# A nanobody against a SnoaL-like protein from Microvirga

The target was a SnoaL-like domain-containing protein from Microvirga, possibly a single domain of it.

Target sequence: MGDPAEVRDQVLQALERFESLVAARDPALLSEFAEEADIRLVGSEASEVATGLTEVDALVHRFFGLPVQIRWEWRSRDVSFVGDIAWLFAQGEAVLSGEGTEQRVPYRMTGVLERRRNTWRWRHFHGSEPIADR

Starting nanobody, numbered sequentially like the target: EVQLQASGGGLVQAGGSLRLSCAASRSIFLARRMGWYRQAPGKQRELVASISMLGSTKYPDSVKGRFAISRDNAENTVYLQMNSLKPEDTAVYYCNTELRGGEEFWGQGTQVTVSS

The predicted pose of the binder on its target:
């Protein structure tokens, strides 16, 4: 069993690394995922589902090719774990900016990470933009 | 605000082609979806084509294989290529953008008339 505070800190550091690489449009983002055939990166639109490193790389490349920067401002980040598997639920806003404009949208993210040799890698990143129902 | 201007309509014989353009007053890269809708007299407005930020497209069966939507972010313009036109395609065509968060903007329509 890991120290819960230590696991939480490590998982949040993995999220911060992920966010920094996205903001920088850095292709090293691919290295933050586990090297497994069943990893997933899932966005808000129906076509934004990538499974495995090749599809994740392609989806990331398409996003990085757009004149848009993405960052997040989280209001909450909840981490749970069992052994070497952690799951993260974060809520807040996605901030999309480019070409002199900025748009903020509500955002939820569920992540699953796996620890190997004291390093946490993403197995699943699923972000969504909740639709206002009122 | 996003202002949309549709153009490219006209009169065409059945079997012909037209290309509609929809120019946006500012960058469309933040649009969740952009689309073309049409409305014939006495009918409800219906989706004709849509395209997502990453290029995923949707078409109803009535136009699938004949119509193609595309977007050009450098020109802030979305296009509808209409081939094999039929008299039942006669309608006013409207372009639309939906921003993330659900806010929608509509252009003024352009008339397409297909004669037999």
């Amino acid at each position: 069993m890991g120290d819960p505070a230590e696991v939480r800190d490590q998982v949040l550091q993995a999220l911060e690394r992920f966010e920094s690489l996205v903001a920088a449009r850095d292709p090293a983002l691919l290295s933050e995922f586990a090297e497994e055939a069943d990893i997933r990166l899932v966005g808000s639109e129906a076509s934004e589902v990538a499974t495995g490193l090749t599809e994740v790389d392609a989806l990331v490349h398409r996003f990085f090719g757009l004149p848009v920067q993405i960052r997040w401002e989280w209001r909450s980040r909840d981490v749970s774990f069992v052994g070497d598997i952690a799951w993260l639920f974060a809520q807040g806003e996605a901030v999309l900016s480019g070409e002199g404009t900025e748009q903020r949208v509500p955002y939820r993210m569920t992540g699953v990470l796996e620890r190997r040799r004291n390093t946490w890698r993403w197995r699943h990143f699923h972000g969504s933009e909740p639709i206002a129902d009122r | 605000e996003v202002q949309l201007q549709a153009s490219g309509g006209g009169l065409v014989q059945a079997g012909g082609s037209l290309r509609l353009s929809c120019a946006a007053s500012r960058s469309i890269f933040l649009a969740r979806r952009m689309g073309w809708y049409r409305q014939a007299p006495g009918k409800q407005r219906e989706l004709v084509a849509s395209i997502s930020m990453l290029g995923s497209t949707k078409y109803p069966d009535s136009v699938k294989g004949r119509f193609a939507i595309s977007r050009d972010n450098a020109e802030n313009t979305v296009y509808l290529q209409m081939n094999s036109l039929k008299p039942e395609d006669t309608a006013v065509y409207y372009c639309n953008t939906e921003l993330r968060g659900g806010e929608e903007f509509w252009g003024q329509g352009t008339q397409v008339t297909v004669s037999s």

All structures were computed and all effects inferred by comparing predicted interfaces, so nothing here was measured.

## The CDRs and the target's glutamates

The first variant combined S27R, R32N, M53W and R100Y, a change that seemed, in the prediction, to hurt badly. It gave no reliable pose. In the starting design, the first incumbent, binder R32 and R100 formed salt bridges with target E45 and E129, S27 hydrogen-bonded to target E99, and M53 touched target L66. Neutral side chains could not replace those salt bridges, a plausible part of the loss.

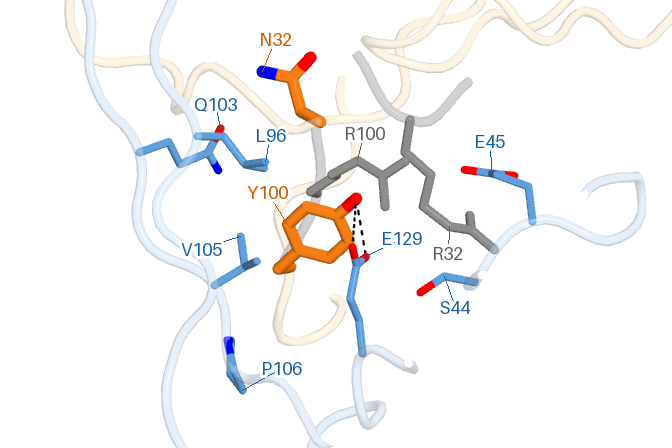
R100Y and R32N near target E45, Q103 and E129, with old side chains gray, new ones orange and target residues blue. Each close-up shows one of several predicted models, with close polar atoms joined by dashes; the text counts only contacts that most of the models share.

The sequence containing L30R, in CDR1, was predicted to bind more loosely. Binder L30 had rested against target L96, whereas the arginine variant could not be placed with confidence. A charged group was probably a poor partner for that nonpolar surface.

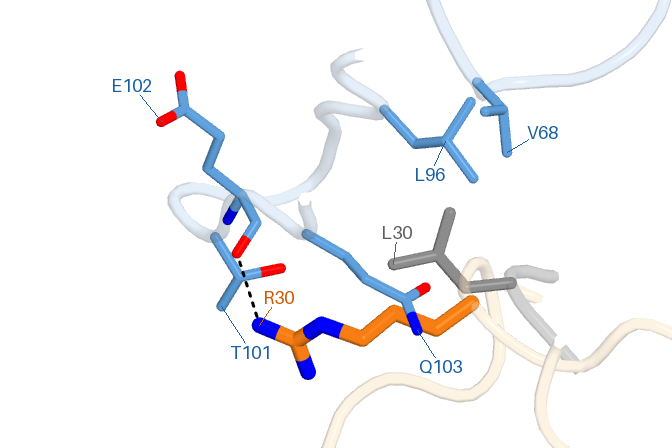
L30R with target V68, L96 and T101.

Following R33P, S52N, L54Q and R100W, binding was expected to be far worse than the incumbent's, and the pose became uncertain. Binder R33 had paired with target E45, and L54 had packed against target E48, R62, F63 and L66. With two arginines and a well-packed leucine removed together, no single cause could be assigned.

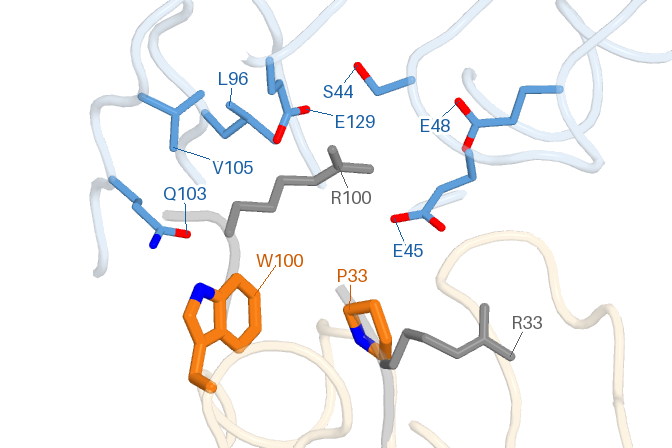
R100W and R33P laid onto the earlier design's pose, near target E45, Q103 and E129.

With L99S, in CDR3, the incumbent was roughly matched as a predicted binder and stayed in place. Neither side chain contacted the target steadily. The pose shifted, however, and target E45 lost its salt bridge to binder R32 while gaining one to R100, an exchange that may have been about even.

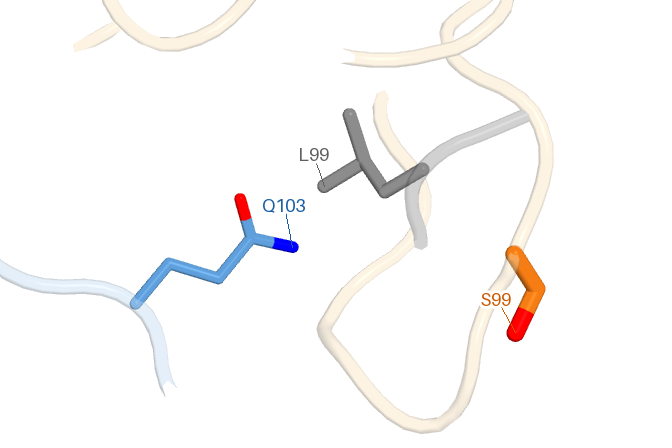
L99S with target Q103.

For R26D with R32Y, both in CDR1, the model expected binding to fall. No dependable pose emerged. Binder R26 had made no lasting contact, but R32 had paired with target E45. Losing that pair and making the loop more negative may both have mattered beside an acidic surface.

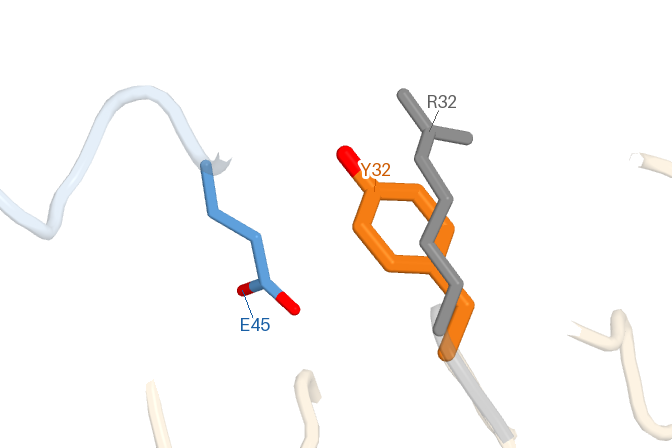
R32Y with target E45.

The G55F and L99Y change seemed to hurt predicted binding severely, leaving the binder's placement unresolved. Neither original residue had touched the target consistently, so lost contacts did not explain this. Glycine permits unusual backbone angles, and replacing it may have distorted CDR2.

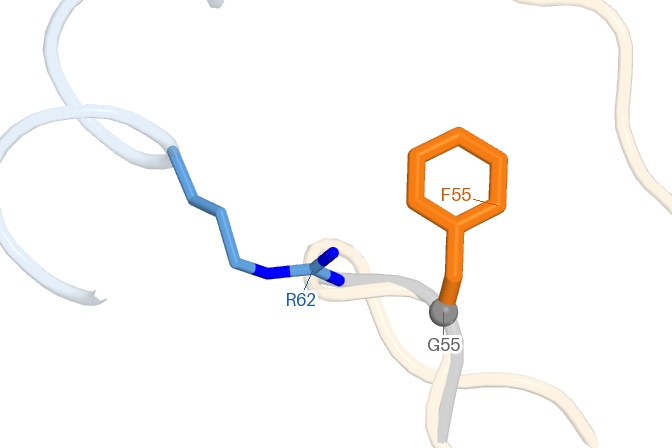
G55F laid onto the earlier design's pose, near target R62.

The sequence containing S52E and L99E was predicted to bind more tightly, and became the incumbent. Binder S52 had only grazed target S47, but the longer glutamate hydrogen-bonded to it, despite lying near the like charge of target E45. Binder E99 brushed target Q103, and R100 gained packing against target L96 and V105. Either substitution could have contributed.

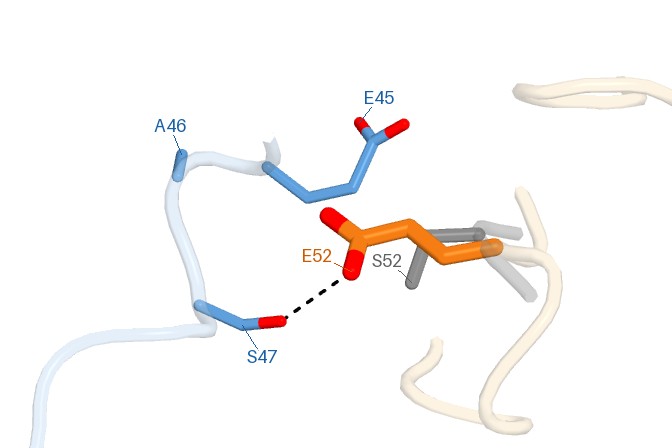
S52E with target E45, A46 and S47.

Following R33Y, L54T, S56G and G101L, modelled binding was far worse than the incumbent's, with no trustworthy pose. Tyrosine could not keep binder R33's salt bridge to target E45, and threonine offered less nonpolar surface than L54 had laid against target F63 and L66. Binder S56 and G101 had made only marginal contacts.

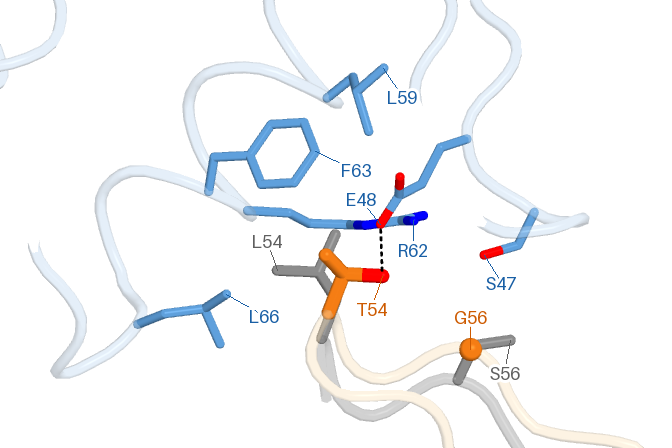
L54T and S56G with target S47, R62, F63 and L66.

With R100L and G101F, in CDR3, the incumbent remained by far the better predicted binder. The variant found no clear pose. Binder R100 had both packed against target L96, Q103 and V105 and paired with target E129, and leucine could supply only the packing. A bulky ring in place of G101 may also have crowded the loop.

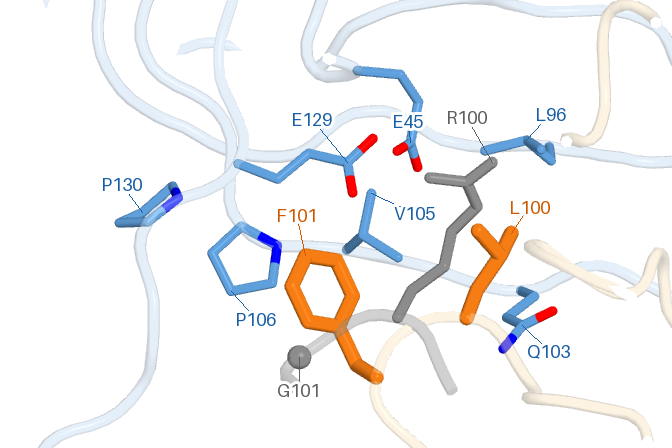
R100L and G101F with target L96, Q103, V105 and E129.

## CDR1 and CDR2 around target F63 to V68

For F29L, R32K, M53F and K58N, the model expected binding to rise sharply, and this variant became the incumbent. Binder L29 kept the phenylalanine's contacts with target V68, G98 and E99 and added P67 and T101. Binder F53 reached target F63 and V68 as well as L66, the methionine's partner. Binder K32 preserved the salt bridge to target E45, while position 58 stayed out of contact.

Nearby, binder S27 and L30 gained packing on target T101, and L30 also on E102, although binder L54 lost target R62 and L66. A better fit over the nonpolar patch was a likely reason for the gain, but no substitution was isolated.

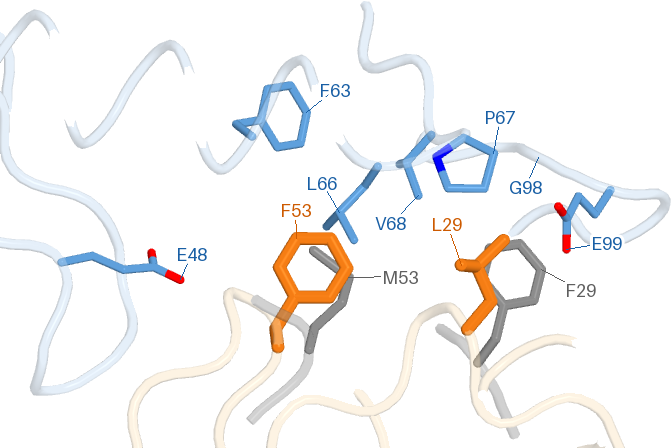
F29L and M53F with target F63, L66, P67 and V68.

The S27K, L29V, L54V and S56R change seemed to hurt in the model. The shorter V29 lost target V68, G98 and T101, and binder R56, though packing on target S47, put a positive charge near target R62. These costs apparently outweighed binder K27's added contact with target E99. Binder V54 kept the leucine's partners.

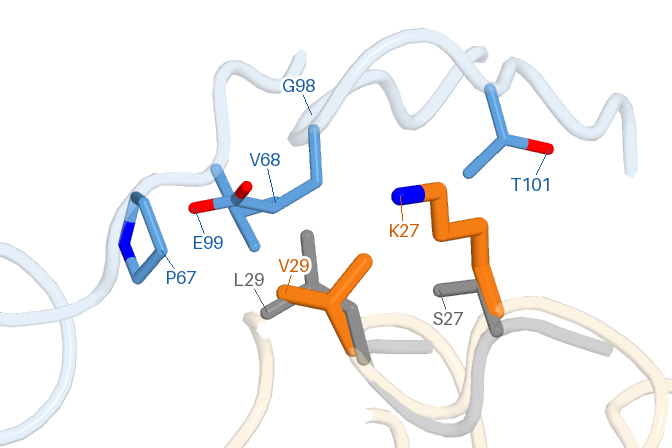
L29V and S27K with target P67, V68, E99 and T101.

The sequence containing L29I, E52L, F53I and L54E was predicted to bind far more loosely, and no convincing pose was found. Leucine could not reproduce binder E52's hydrogen bonds to the side chain and backbone of target S47. The substitutions also removed the F53 ring and put an acid where binder L54 had touched target E48 and F63, inviting repulsion.

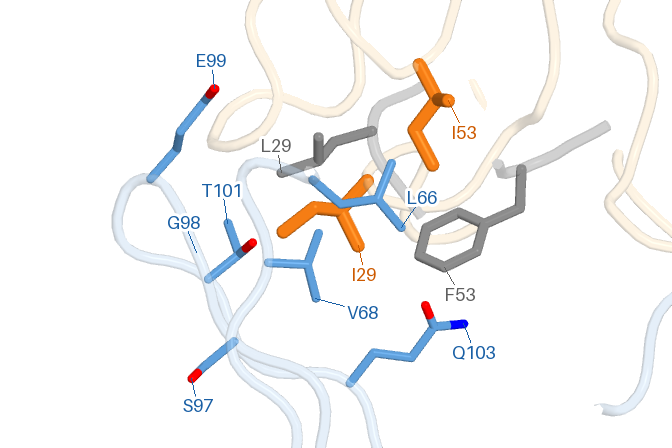
L29I and F53I with target L66, V68 and T101.

## CDR1 and CDR3 along the target's strands

Following S27N, L30I, S56N and R100K, binding was expected to be far worse than the incumbent's. The pose was undetermined. Binder L30 had fitted among target V68, L96, T101, E102 and Q103, and R100 had paired with target E129. Isoleucine branches earlier than leucine, and lysine lacks arginine's flat guanidinium group, so shape may have mattered even where chemistry was conserved.

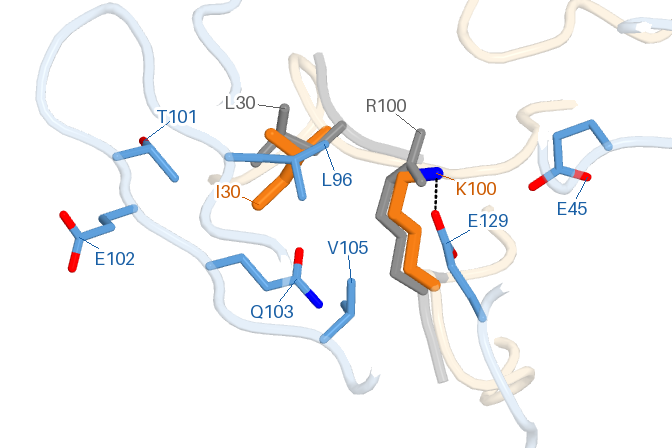
R100K and L30I with target L96, T101, Q103 and E129.

With L29S, M34L, S56D and E98L, the incumbent remained the better predicted binder. Binder S29 traded broad packing for a hydrogen bond to target E99, and R100 lost target L96. Binder D56 gained a hydrogen bond to target S47 and a salt bridge to R62, and binder K32 paired with target E129. Binder positions 34 and 98 made no steady contact. The new polar contacts apparently did not repay the lost packing.

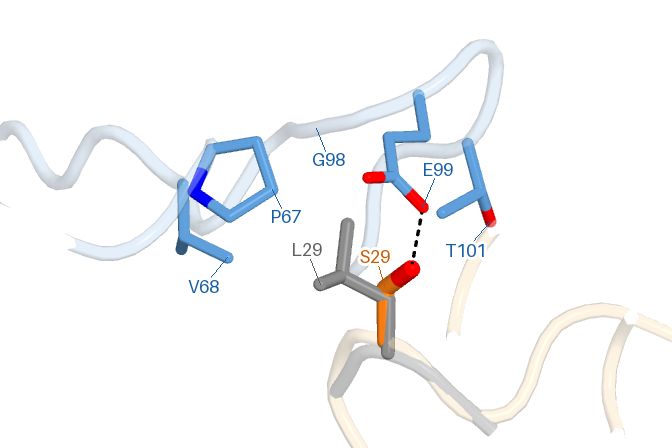
L29S with target P67, V68 and E99.

For F53Y with R100K, the model expected binding to fall steeply, and it settled on no firm pose. Tyrosine added a hydroxyl to a ring that had faced nonpolar target F63, L66 and V68. Lysine kept the charge of binder R100 but perhaps not its fit along target Q103 and V105. Either could have been responsible.

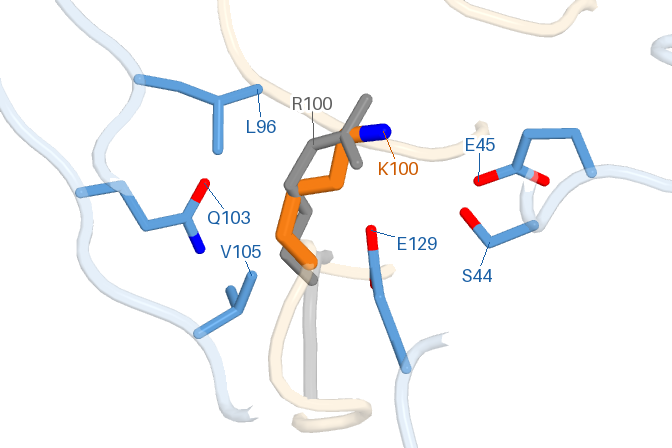
R100K with target Q103, V105 and E129.

## CDR2 around target S47 and R62

The K32R, E52F, F53V and L54N change seemed to hurt predicted binding greatly, again without a reliable pose. Arginine at binder position 32 had already paired with target E45 in earlier designs, so CDR2 was the likelier source. Its substitutions removed the side chain that bonded to target S47 and shrank the nonpolar surface facing target F63.

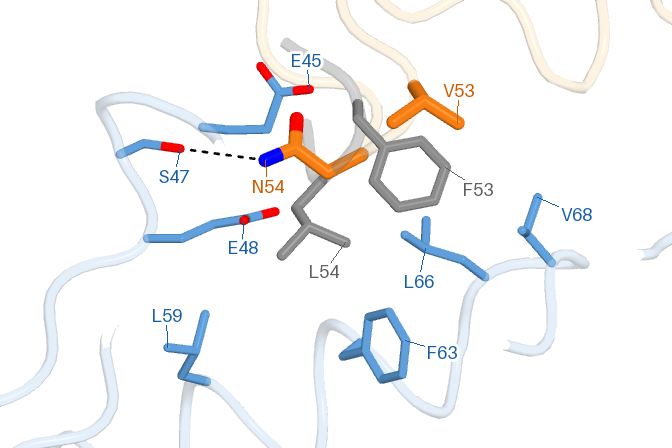
F53V and L54N with target E48, F63, L66 and V68.

The sequence containing S56F alone was predicted to bind more tightly, and became the incumbent. Where serine had scarcely reached target S47, the ring packed against target S47, L59 and R62. Binder L54 also gained contact with target L59 and a backbone hydrogen bond with R62. The ring probably extended the packed surface to the edge of the helix.

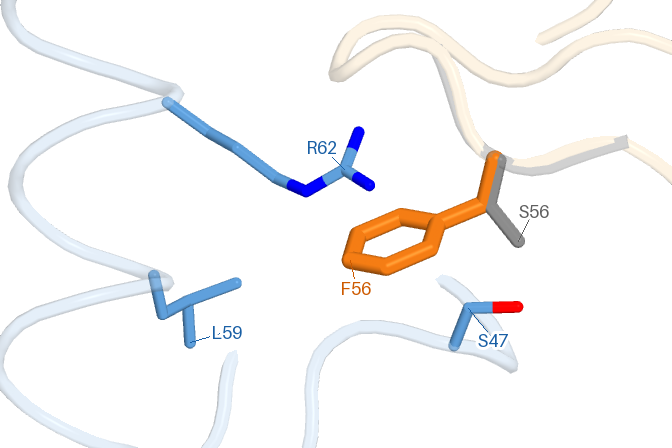
S56F with target S47, L59 and R62.

Following L30H and F56Q, binding was expected to be far worse than the incumbent's. Binder H30 kept target V68 and L96, touched S97 and hydrogen-bonded to T101, but lost E102 and Q103. Binder Q56 lost target L59 and R62. Binder S27 also left target T101, and E52 lost its bond to the backbone of target S47. Polar replacements appeared to loosen both loops.

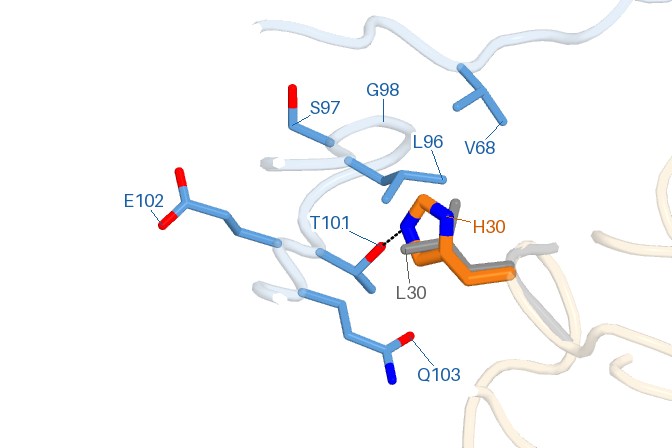
L30H with target V68, L96, T101 and Q103.

## The whole interface

The best design carried F29L, R32K, S52E, M53F, S56F, K58N and L99E. Its interface was modelled with confidence, and its predicted binding was far better than the starting design's.

Final sequence: EVQLQASGGGLVQAGGSLRLSCAASRSILLAKRMGWYRQAPGKQRELVASIEFLGFTNYPDSVKGRFAISRDNAENTVYLQMNSLKPEDTAVYYCNTEERGGEEFWGQGTQVTVSS

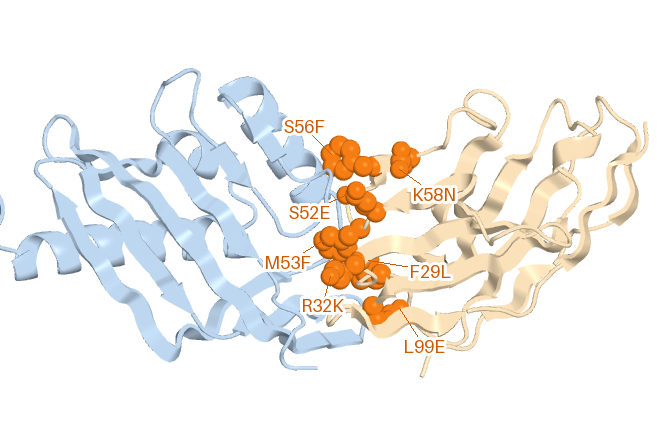
The final complex, with the target pale blue, the binder pale orange and side chains that differ from the start as orange spheres.

The predictions favored broad nonpolar packing from CDR1 and CDR2. Leucines at binder positions 29 and 30 covered target P67, V68, L96 and the turn around T101. Binder F53 covered target F63, L66 and V68, while L54 and F56 lay against target L59 and R62. Only positions 30 and 56 among these were tested singly.

Around that packing, the predictions favored a positive residue at binder position 32 for target E45, glutamate at 52 to hydrogen-bond with target S47, and arginine at 100 to lie along target Q103 and V105 and pair with E129. Every variant replacing R100 fared far worse, even with lysine, although each carried other substitutions.

The predictions argued against shortening the side chain at binder position 29, placing charged or polar groups at 30, 53 or 54, and trading packing for extra hydrogen bonds or salt bridges.